Scientist: The target is an SHSP domain-containing protein from Candidatus Lokiarchaeota: MSTVEKEKEMVEKKEEVAESKKSEEEIKYRIRPTRYLNYDCIENKWEMEFHLPGVPKENVKFKILNDAYSLEAKRDQALYHSSEYLPFEIDTDSVKAEYNNGLLYVSGKIKDPMADAVEIKLN

The starting nanobody, numbered sequentially rather than by an antibody scheme, is: QVQLQESGGGLVQAGGSLRLSCAASGSIGKFIGGGWYRQAPGKQRELVAAIFSDGSTEYANSVKGRFTISRDNAANTVYLQMNSLKPEDTAVYYCNVIYLDDSYWGDPYWGQGTQVTVSS

Predicted structure:
């Protein structure tokens, strides 16, 4: 191996180590964010609030399914992580989210539990 | 278990100063971060200031230059120095700290809240 190849290999190795080290240093902690949940089965409304201090908006990933949510939010070496099943089904088309100063506020409507109901014939 | 003791709130005239304290006790793990939130009647709770384990800080735009957050690591206490107070700073102030638990997850702990009232 020539001297030029050794220097190139060293530079590439330093870059690999820096990337690996940066990746390892990016997530050192997993944090359970403070979460508040309020819902009203008569008015079919729900709202949630998550506290994510230090997290820029672009690093917040919030996903919702029929009866669950998943939140991941990164700040430097910290990952805020929360996922739960909810005691109601979500009207996913109604979901709204706002993020201001480390506070994620999400709201929407509860899916009518009888929306997909099937009447059973009596014999 | 982590318990928080908040102090330093009260009534003050506009232009005055207050220093809030949040002392942690109990089974305290590694400090990850802490800060102060506030909530005025009819408004959402907002982050006022945060301090992290590496010493970095963040401030709401409305308090930059007037408020200073700091931590005494040996005393497990977070402080918020509030100078040049304005009536719009009137709120209940909540201390929040995040410590690692036995499973190496960060868990948030909250104070009971301290009223700060700034009269004109």
């Amino acid at each position: 191996m020539s001297t030029v190849e050794k220097e190139k290999e060293m530079v590439e190795k330093k870059e690999e180590v820096a990337e690996s080290k940066k990746s390892e240093e990016e997530i050192k902690y997993r944090i359970r964010p403070t979460r508040y949940l309020n819902y009203d089965c008569i008015e079919n409304k729900w709202e949630m609030e998550f506290h994510l201090p230090g997290v820029p908006k672009e690093n917040v990933k919030f996903k919702i399914l029929n009866d669950a949510y998943s939140l991941e939010a990164k700040r430097d070496q910290a990952l805020y992580h929360s996922s739960e099943y909810l005691p109601f089904e979500i009207d996913t088309d109604s979901v709204k989210a706002e993020y201001n100063n480390g506070l994620l506020y999400v709201s929407g409507k509860i899916k009518d539990p009888m929306a997909d109901a099937v009447e059973i014939k009596l014999n | 278990q982590v318990q928080l003791q908040e102090s330093g709130g009260g009534l003050v005239q506009a232009g005055g100063s207050l220093r809030l304290s949040c002392a942690a006790s109990g089974s305290i793990g590694k400090f990850i971060g802490g800060g102060w939130y506030r909530q005025a009647p009819g408004k959402q709770r907002e982050l006022v200031a945060a301090i992290f384990s590496d010493g970095s800080t963040e401030y709401a735009n409305s308090v930059k230059g007037r408020f200073t957050i700091s931590r005494d690591n040996a005393a497990n206490t977070v402080y918020l120095q509030m100078n040049s107070l304005k009536p719009e700073d009137t709120a209940v102030y909540y201390c929040n700290v995040i410590y690692l638990d036995d499973s190496y997850w960060g868990d948030p702990y909250w104070g009971q809240g301290t009223q700060v009232t700034v009269s004109s």

Colleague: Every structure and binding outcome here is a computed prediction, not a measurement.

Scientist: What's the binding verdict on Lys30→Arg, in the binder's CDR1?

Colleague: Indifferent: no real change is predicted. Lysine lies against the target's Tyr29 and hydrogen-bonds to it, while arginine finds no lasting partner. A backbone hydrogen bond appears between binder Leu47 and target Asn101, which may offset the loss. The starting design remains the parent sequence.

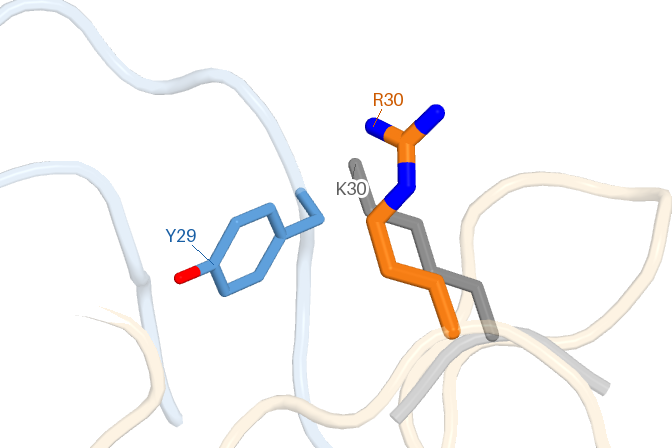
Lys30→Arg beside target Tyr29, with the old side chain gray, the new one orange and the target blue. These views use one predicted model apiece and draw its polar contacts as dashes; the text counts only contacts that most of the models share.

Scientist: How does Phe52→Ile + Asp101→Leu + Tyr104→Ser affect affinity?

Colleague: Predicted affinity decreases, and the variant cannot be placed reliably on the target. In the parent sequence, Phe52 in CDR2 rests on target Pro53, Gly54 and Arg75. In CDR3, Asp101 forms a salt bridge with target Arg32, and Tyr104 grazes target Arg30. Losing the Phe52 ring or the charge pair could each be costly. None of these is kept.

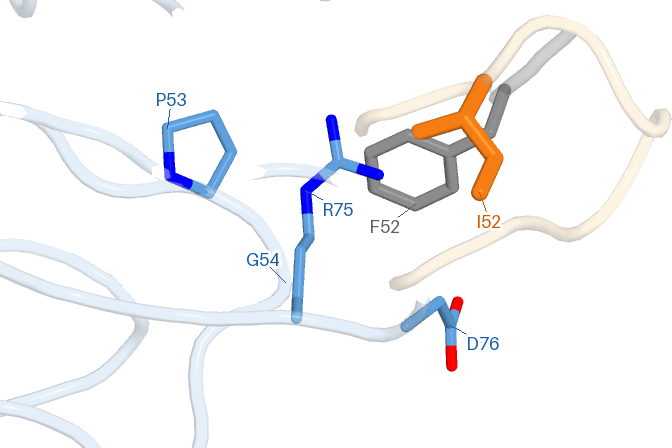
Phe52→Ile with target Pro53, Gly54, Arg75 and Asp76.

Scientist: Does binding survive Lys30→Glu + Gly33→Ala intact?

Colleague: Yes, and it is predicted to improve, so this becomes the parent sequence. The contacts of these CDR1 residues don't explain why: Glu30 meets target Tyr29 just as lysine did, and position 33 has no stable contact either way. An acid may suit the nearby target Lys28 better, or alanine may steady the loop.

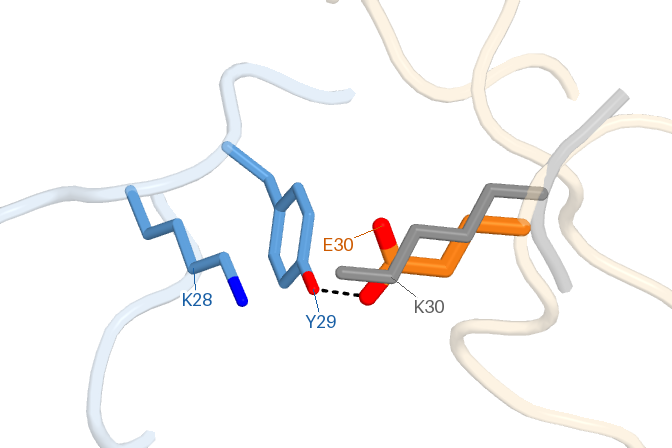
Lys30→Glu with target Lys28 and Tyr29.

Scientist: What's the verdict on Ser56→Gly + Glu58→Thr, in CDR2?

Colleague: Favorable: stronger predicted binding, and both are carried forward. Yet Ser56 gives up a hydrogen bond to target Arg75, Glu58 loses its faint contact with target Gly54 and Arg75, and neither replacement engages the target. Framework Leu47 does gain packing against target Pro53, so the binder may be settling into a better fit.

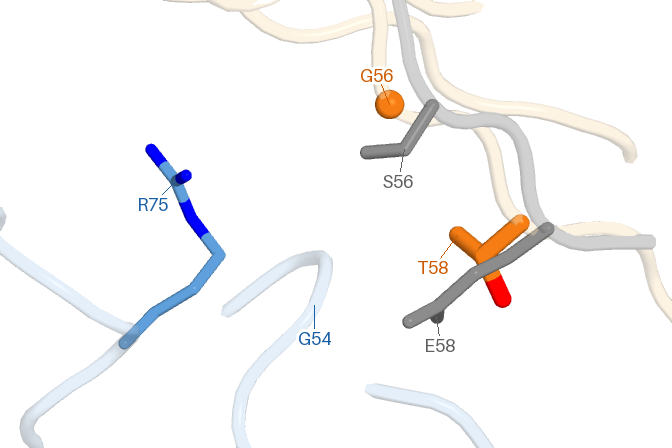
Ser56→Gly and Glu58→Thr with target Gly54 and Arg75.

Scientist: Evaluate the effect of Ile98→Asp + Trp105→Tyr + Pro108→Asp on affinity.

Colleague: Modelled affinity falls sharply, with no trustworthy bound structure, so the parent sequence stays. These CDR3 residues all provide packing: Ile98 against target Ile31, Pro108 against target Thr34, and Trp105 across target Arg30, Ile31, Arg32 and His81. Putting charges into packed positions while shrinking the large ring probably undermines that surface, though the effects can't be separated.

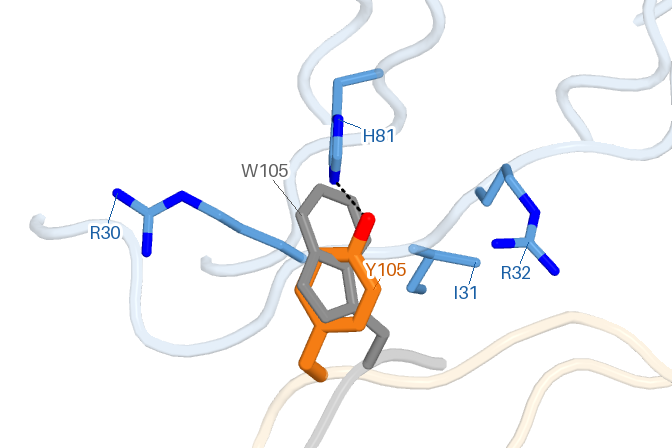
Trp105→Tyr with target Arg30, Ile31, Arg32 and His81.

Scientist: Does binding hold with Glu30→Asp + Phe52→Tyr + Pro108→Glu?

Colleague: No, it is predicted to weaken greatly, and no dependable complex emerges. In the parent sequence, which stands, Glu30 contacts target Tyr29 and forms a salt bridge with target Lys28; the shorter aspartate may not reach. Tyrosine adds a hydroxyl to the ring lying on target Pro53, Gly54 and Arg75, and glutamate replaces the rigid proline against target Thr34. Any of these could contribute.

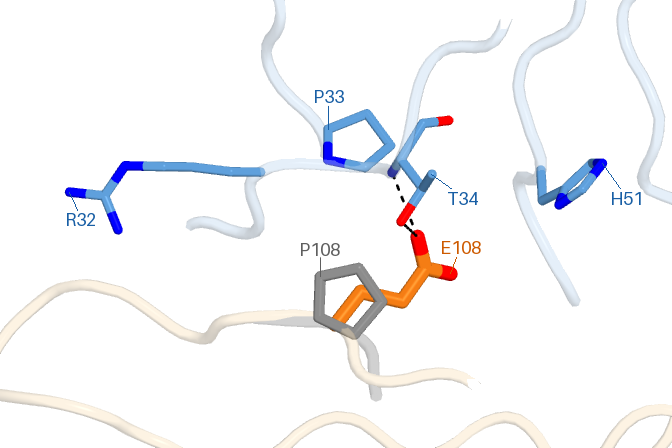
Pro108→Glu with target Arg32, Pro33, Thr34 and His51.

Scientist: What's the binding verdict on Phe52→Leu + Ile98→Met + Ser103→Arg?

Colleague: Unfavorable: much weaker predicted binding and an uncertain placement, so the variant is dropped. Leucine and methionine are still hydrophobic, but may not reproduce the flat ring on target Pro53 or the branched side chain on target Ile31. Ser103 in CDR3 brushes target Arg32, so an arginine there could also be repelled.

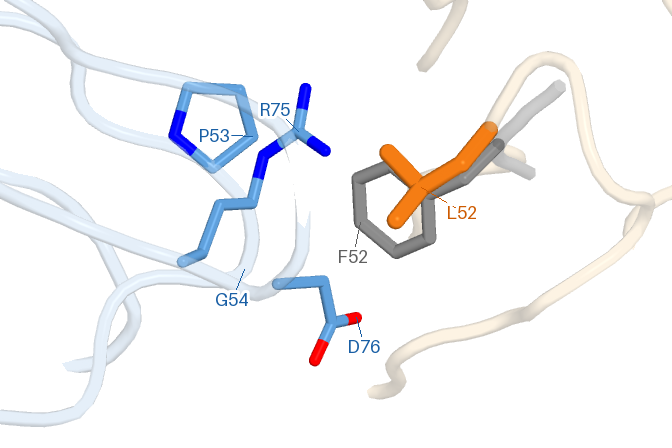
Phe52→Leu with target Pro53, Gly54, Arg75 and Asp76.

Scientist: What does Ala50→Gly + Ser53→Arg, in CDR2, do to affinity?

Colleague: Computed affinity decreases steeply, and the parent sequence is retained. Arg53 packs and hydrogen-bonds with target Tyr29, which serine only skimmed, but binder Glu30 loses its packing on that same ring. Gly50 also gives up alanine's light touch on target Pro53. Perhaps positive charge is unwelcome near this basic surface, or glycine loosens the loop. New contacts alone don't guarantee a gain.

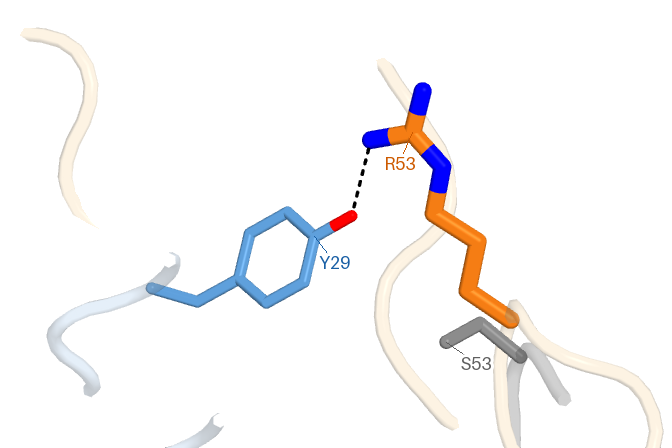
Ser53→Arg with target Tyr29.

Scientist: Does binding survive Ile98→Tyr + Gly106→Trp intact?

Colleague: No, it is expected to weaken severely, with no convincing bound arrangement, and neither is kept. Gly106 in CDR3 makes backbone-to-backbone hydrogen bonds with target Arg30 and Arg32, a close approach that probably leaves no room for tryptophan. Tyrosine may likewise crowd the spot where Ile98 meets target Ile31.

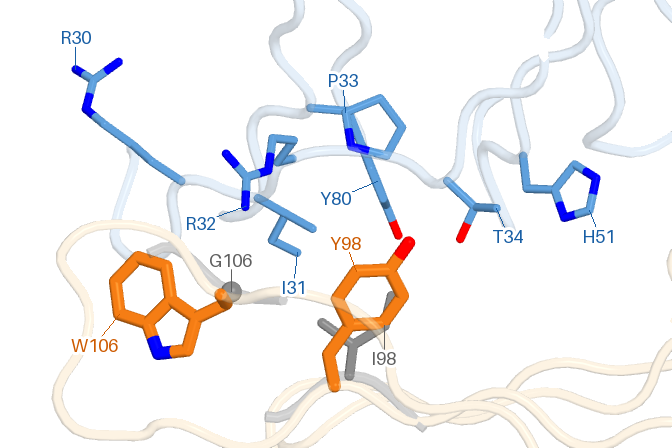
Ile98→Tyr and Gly106→Trp with target Arg30 through Thr34, His51 and Tyr80.

Scientist: What's the verdict on Asp54→Glu, in CDR2?

Colleague: Favorable: stronger binding is predicted, and Glu54 joins the parent sequence. Aspartate sits close to the like charge of target Asp76. Glutamate still does, but it also forms a salt bridge with target Arg75. With just one substitution the credit is clear, and the likely reason is that an extra methylene lets the same charge reach a partner.

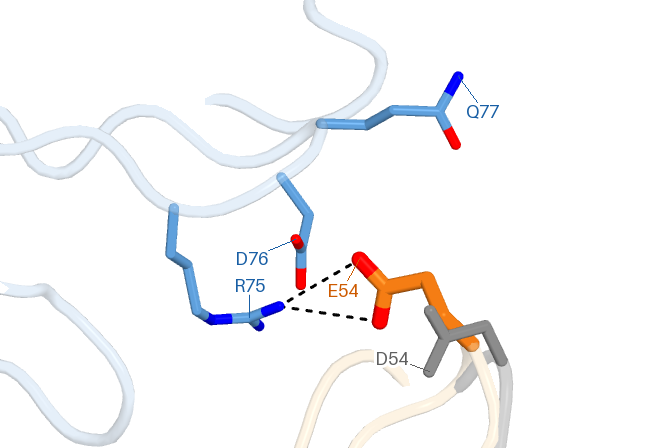
Asp54→Glu with target Arg75, Asp76 and Gln77.

Scientist: Evaluate the effect of Ser103→Pro on affinity.

Colleague: Predicted affinity drops a long way, and the binder's position becomes uncertain, so serine stays. Its marginal contact with target Arg32 hardly accounts for that. Proline restricts the backbone and removes an amide hydrogen, so it may distort the CDR3 loop that presents Trp105 and Gly106.

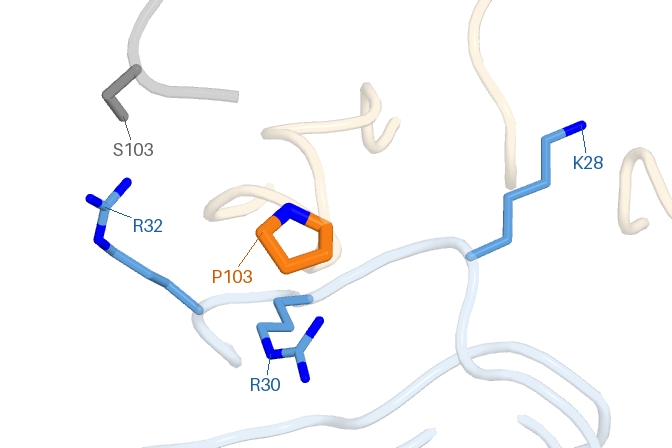
Ser103→Pro laid onto the parent sequence's pose, with target Lys28, Arg30 and Arg32.

Scientist: Does binding hold with Glu30→Asn + Ile32→Asn, in CDR1?

Colleague: No, modelled binding is far weaker, without a reliable complex, and the variant is set aside. Neutral asparagine cannot replace Glu30's salt bridge to target Lys28. It is also a polar substitute for Ile32, which nestles against target Tyr29 and Ile31. The loss could be electrostatic, hydrophobic or both.

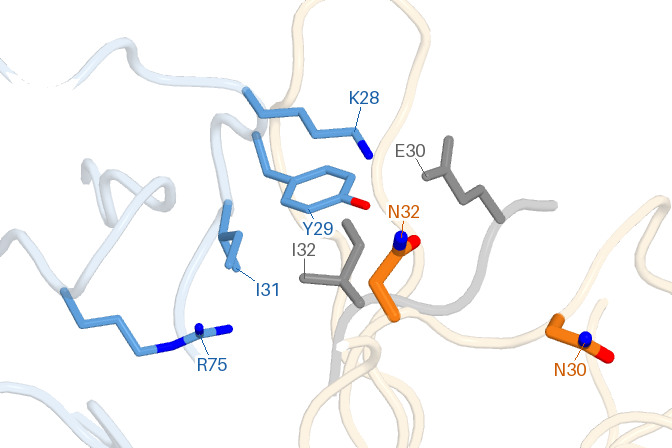
Glu30→Asn and Ile32→Asn laid onto the parent sequence's pose, with target Lys28, Tyr29, Ile31 and Arg75.

Scientist: What's the binding verdict on Tyr59→Ser, in CDR2?

Colleague: Indifferent: predicted binding is about the same. Tyrosine only just reaches target Asn101, and serine makes no persistent contact, so this ring seems to contribute little. The parent sequence keeps Tyr59.

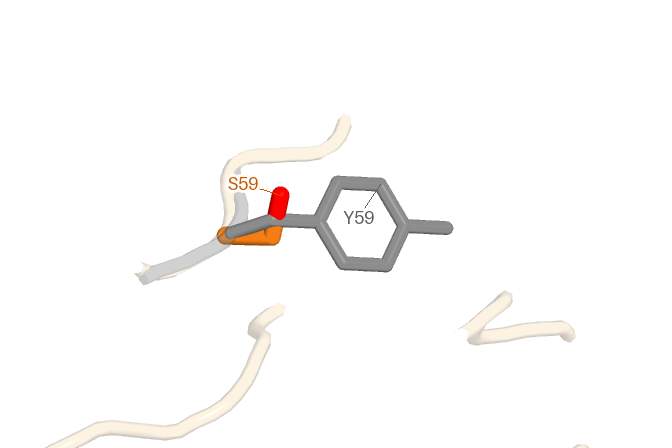
Tyr59→Ser, with no target residue near enough to be drawn.

Scientist: How does Ser53→Tyr + Asp102→Ser + Tyr104→Glu affect affinity?

Colleague: Predicted affinity increases, and all three enter the parent sequence. Where serine scarcely met target Tyr29, Tyr53 lies against it and hydrogen-bonds to target Asp76 and the backbone of target Gln77. In CDR3, position 102 has no regular contact before or after, while Glu104 gains a light touch on target Arg30. Tyr53 offers the most visible explanation, and suggests that bulk alone wasn't the trouble with arginine there, but no variant isolates it.

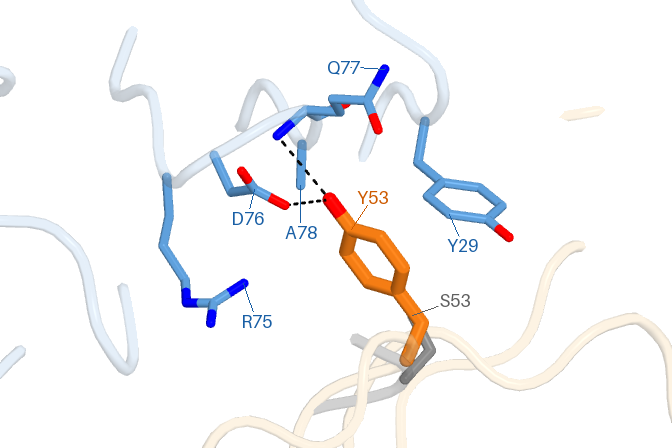
Ser53→Tyr with target Tyr29, Arg75, Asp76, Gln77 and Ala78.

Scientist: Does binding survive Phe52→Thr + Ile98→Val intact?

Colleague: No, it is predicted to weaken greatly, so neither is adopted. Thr52 keeps contact with target Arg75 but loses Pro53 and Gly54, and Val98 keeps target Ile31 but loses Tyr80. Binder Leu47 loses its backbone hydrogen bond to target Asn101. Binder Tyr53 trades its bonds to target Asp76 and the Gln77 backbone for another to Gln77, while binder Pro108 gains packing on target Arg32. The smaller side chains seem to underfill the interface and let it shift.

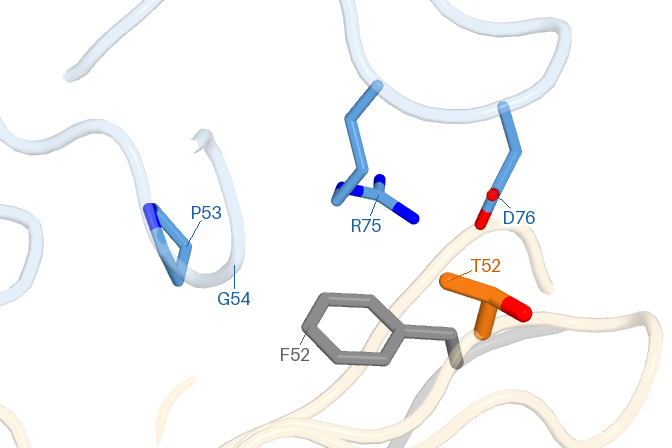
Phe52→Thr with target Pro53, Gly54, Arg75 and Asp76.

Scientist: Which design comes out best overall?

Colleague: The one carrying Lys30→Glu + Gly33→Ala + Ser53→Tyr + Asp54→Glu + Ser56→Gly + Glu58→Thr + Asp102→Ser + Tyr104→Glu. It is predicted to bind far better than the start, with a confidently modelled interface: QVQLQESGGGLVQAGGSLRLSCAASGSIGEFIAGGWYRQAPGKQRELVAAIFYEGGTTYANSVKGRFTISRDNAANTVYLQMNSLKPEDTAVYYCNVIYLDSSEWGDPYWGQGTQVTVSS

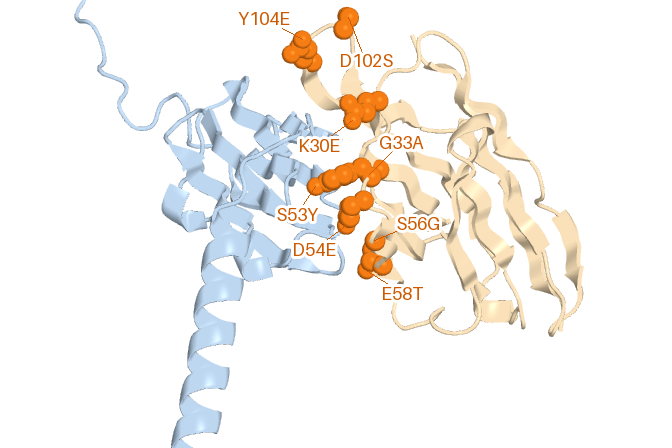
The whole final complex, with the target pale blue, the binder pale orange and side chains that differ from the start as orange spheres.

Scientist: So what does this target want from a binder?

Colleague: The predictions favor a CDR3 fitted closely along target Arg30 to Thr34, with Gly106 pairing backbones and Ile98, Trp105 and Pro108 packing around it. They favor hydrophobic Ile32 against target Tyr29 and Ile31, Phe52 over target Pro53 and Gly54, and a hydrogen-bonding aromatic at binder position 53. Framework Tyr37, Gln44, Leu47 and Trp110 extend the interface, though no variant tests them.

They also favor acids that can reach the target's bases: binder Glu54 for Arg75, Asp101 and Asp107 for Arg32, and probably Glu30 near Lys28, although that salt bridge is absent from the final model.

They disfavor proline at binder position 103. Less certainly, since these substitutions came in combinations, they disfavor replacing the binder's Phe52 or Ile98 even conservatively, adding bulk at 106, and placing a polar residue at 32, acids at 108 or arginine at 53 or 103.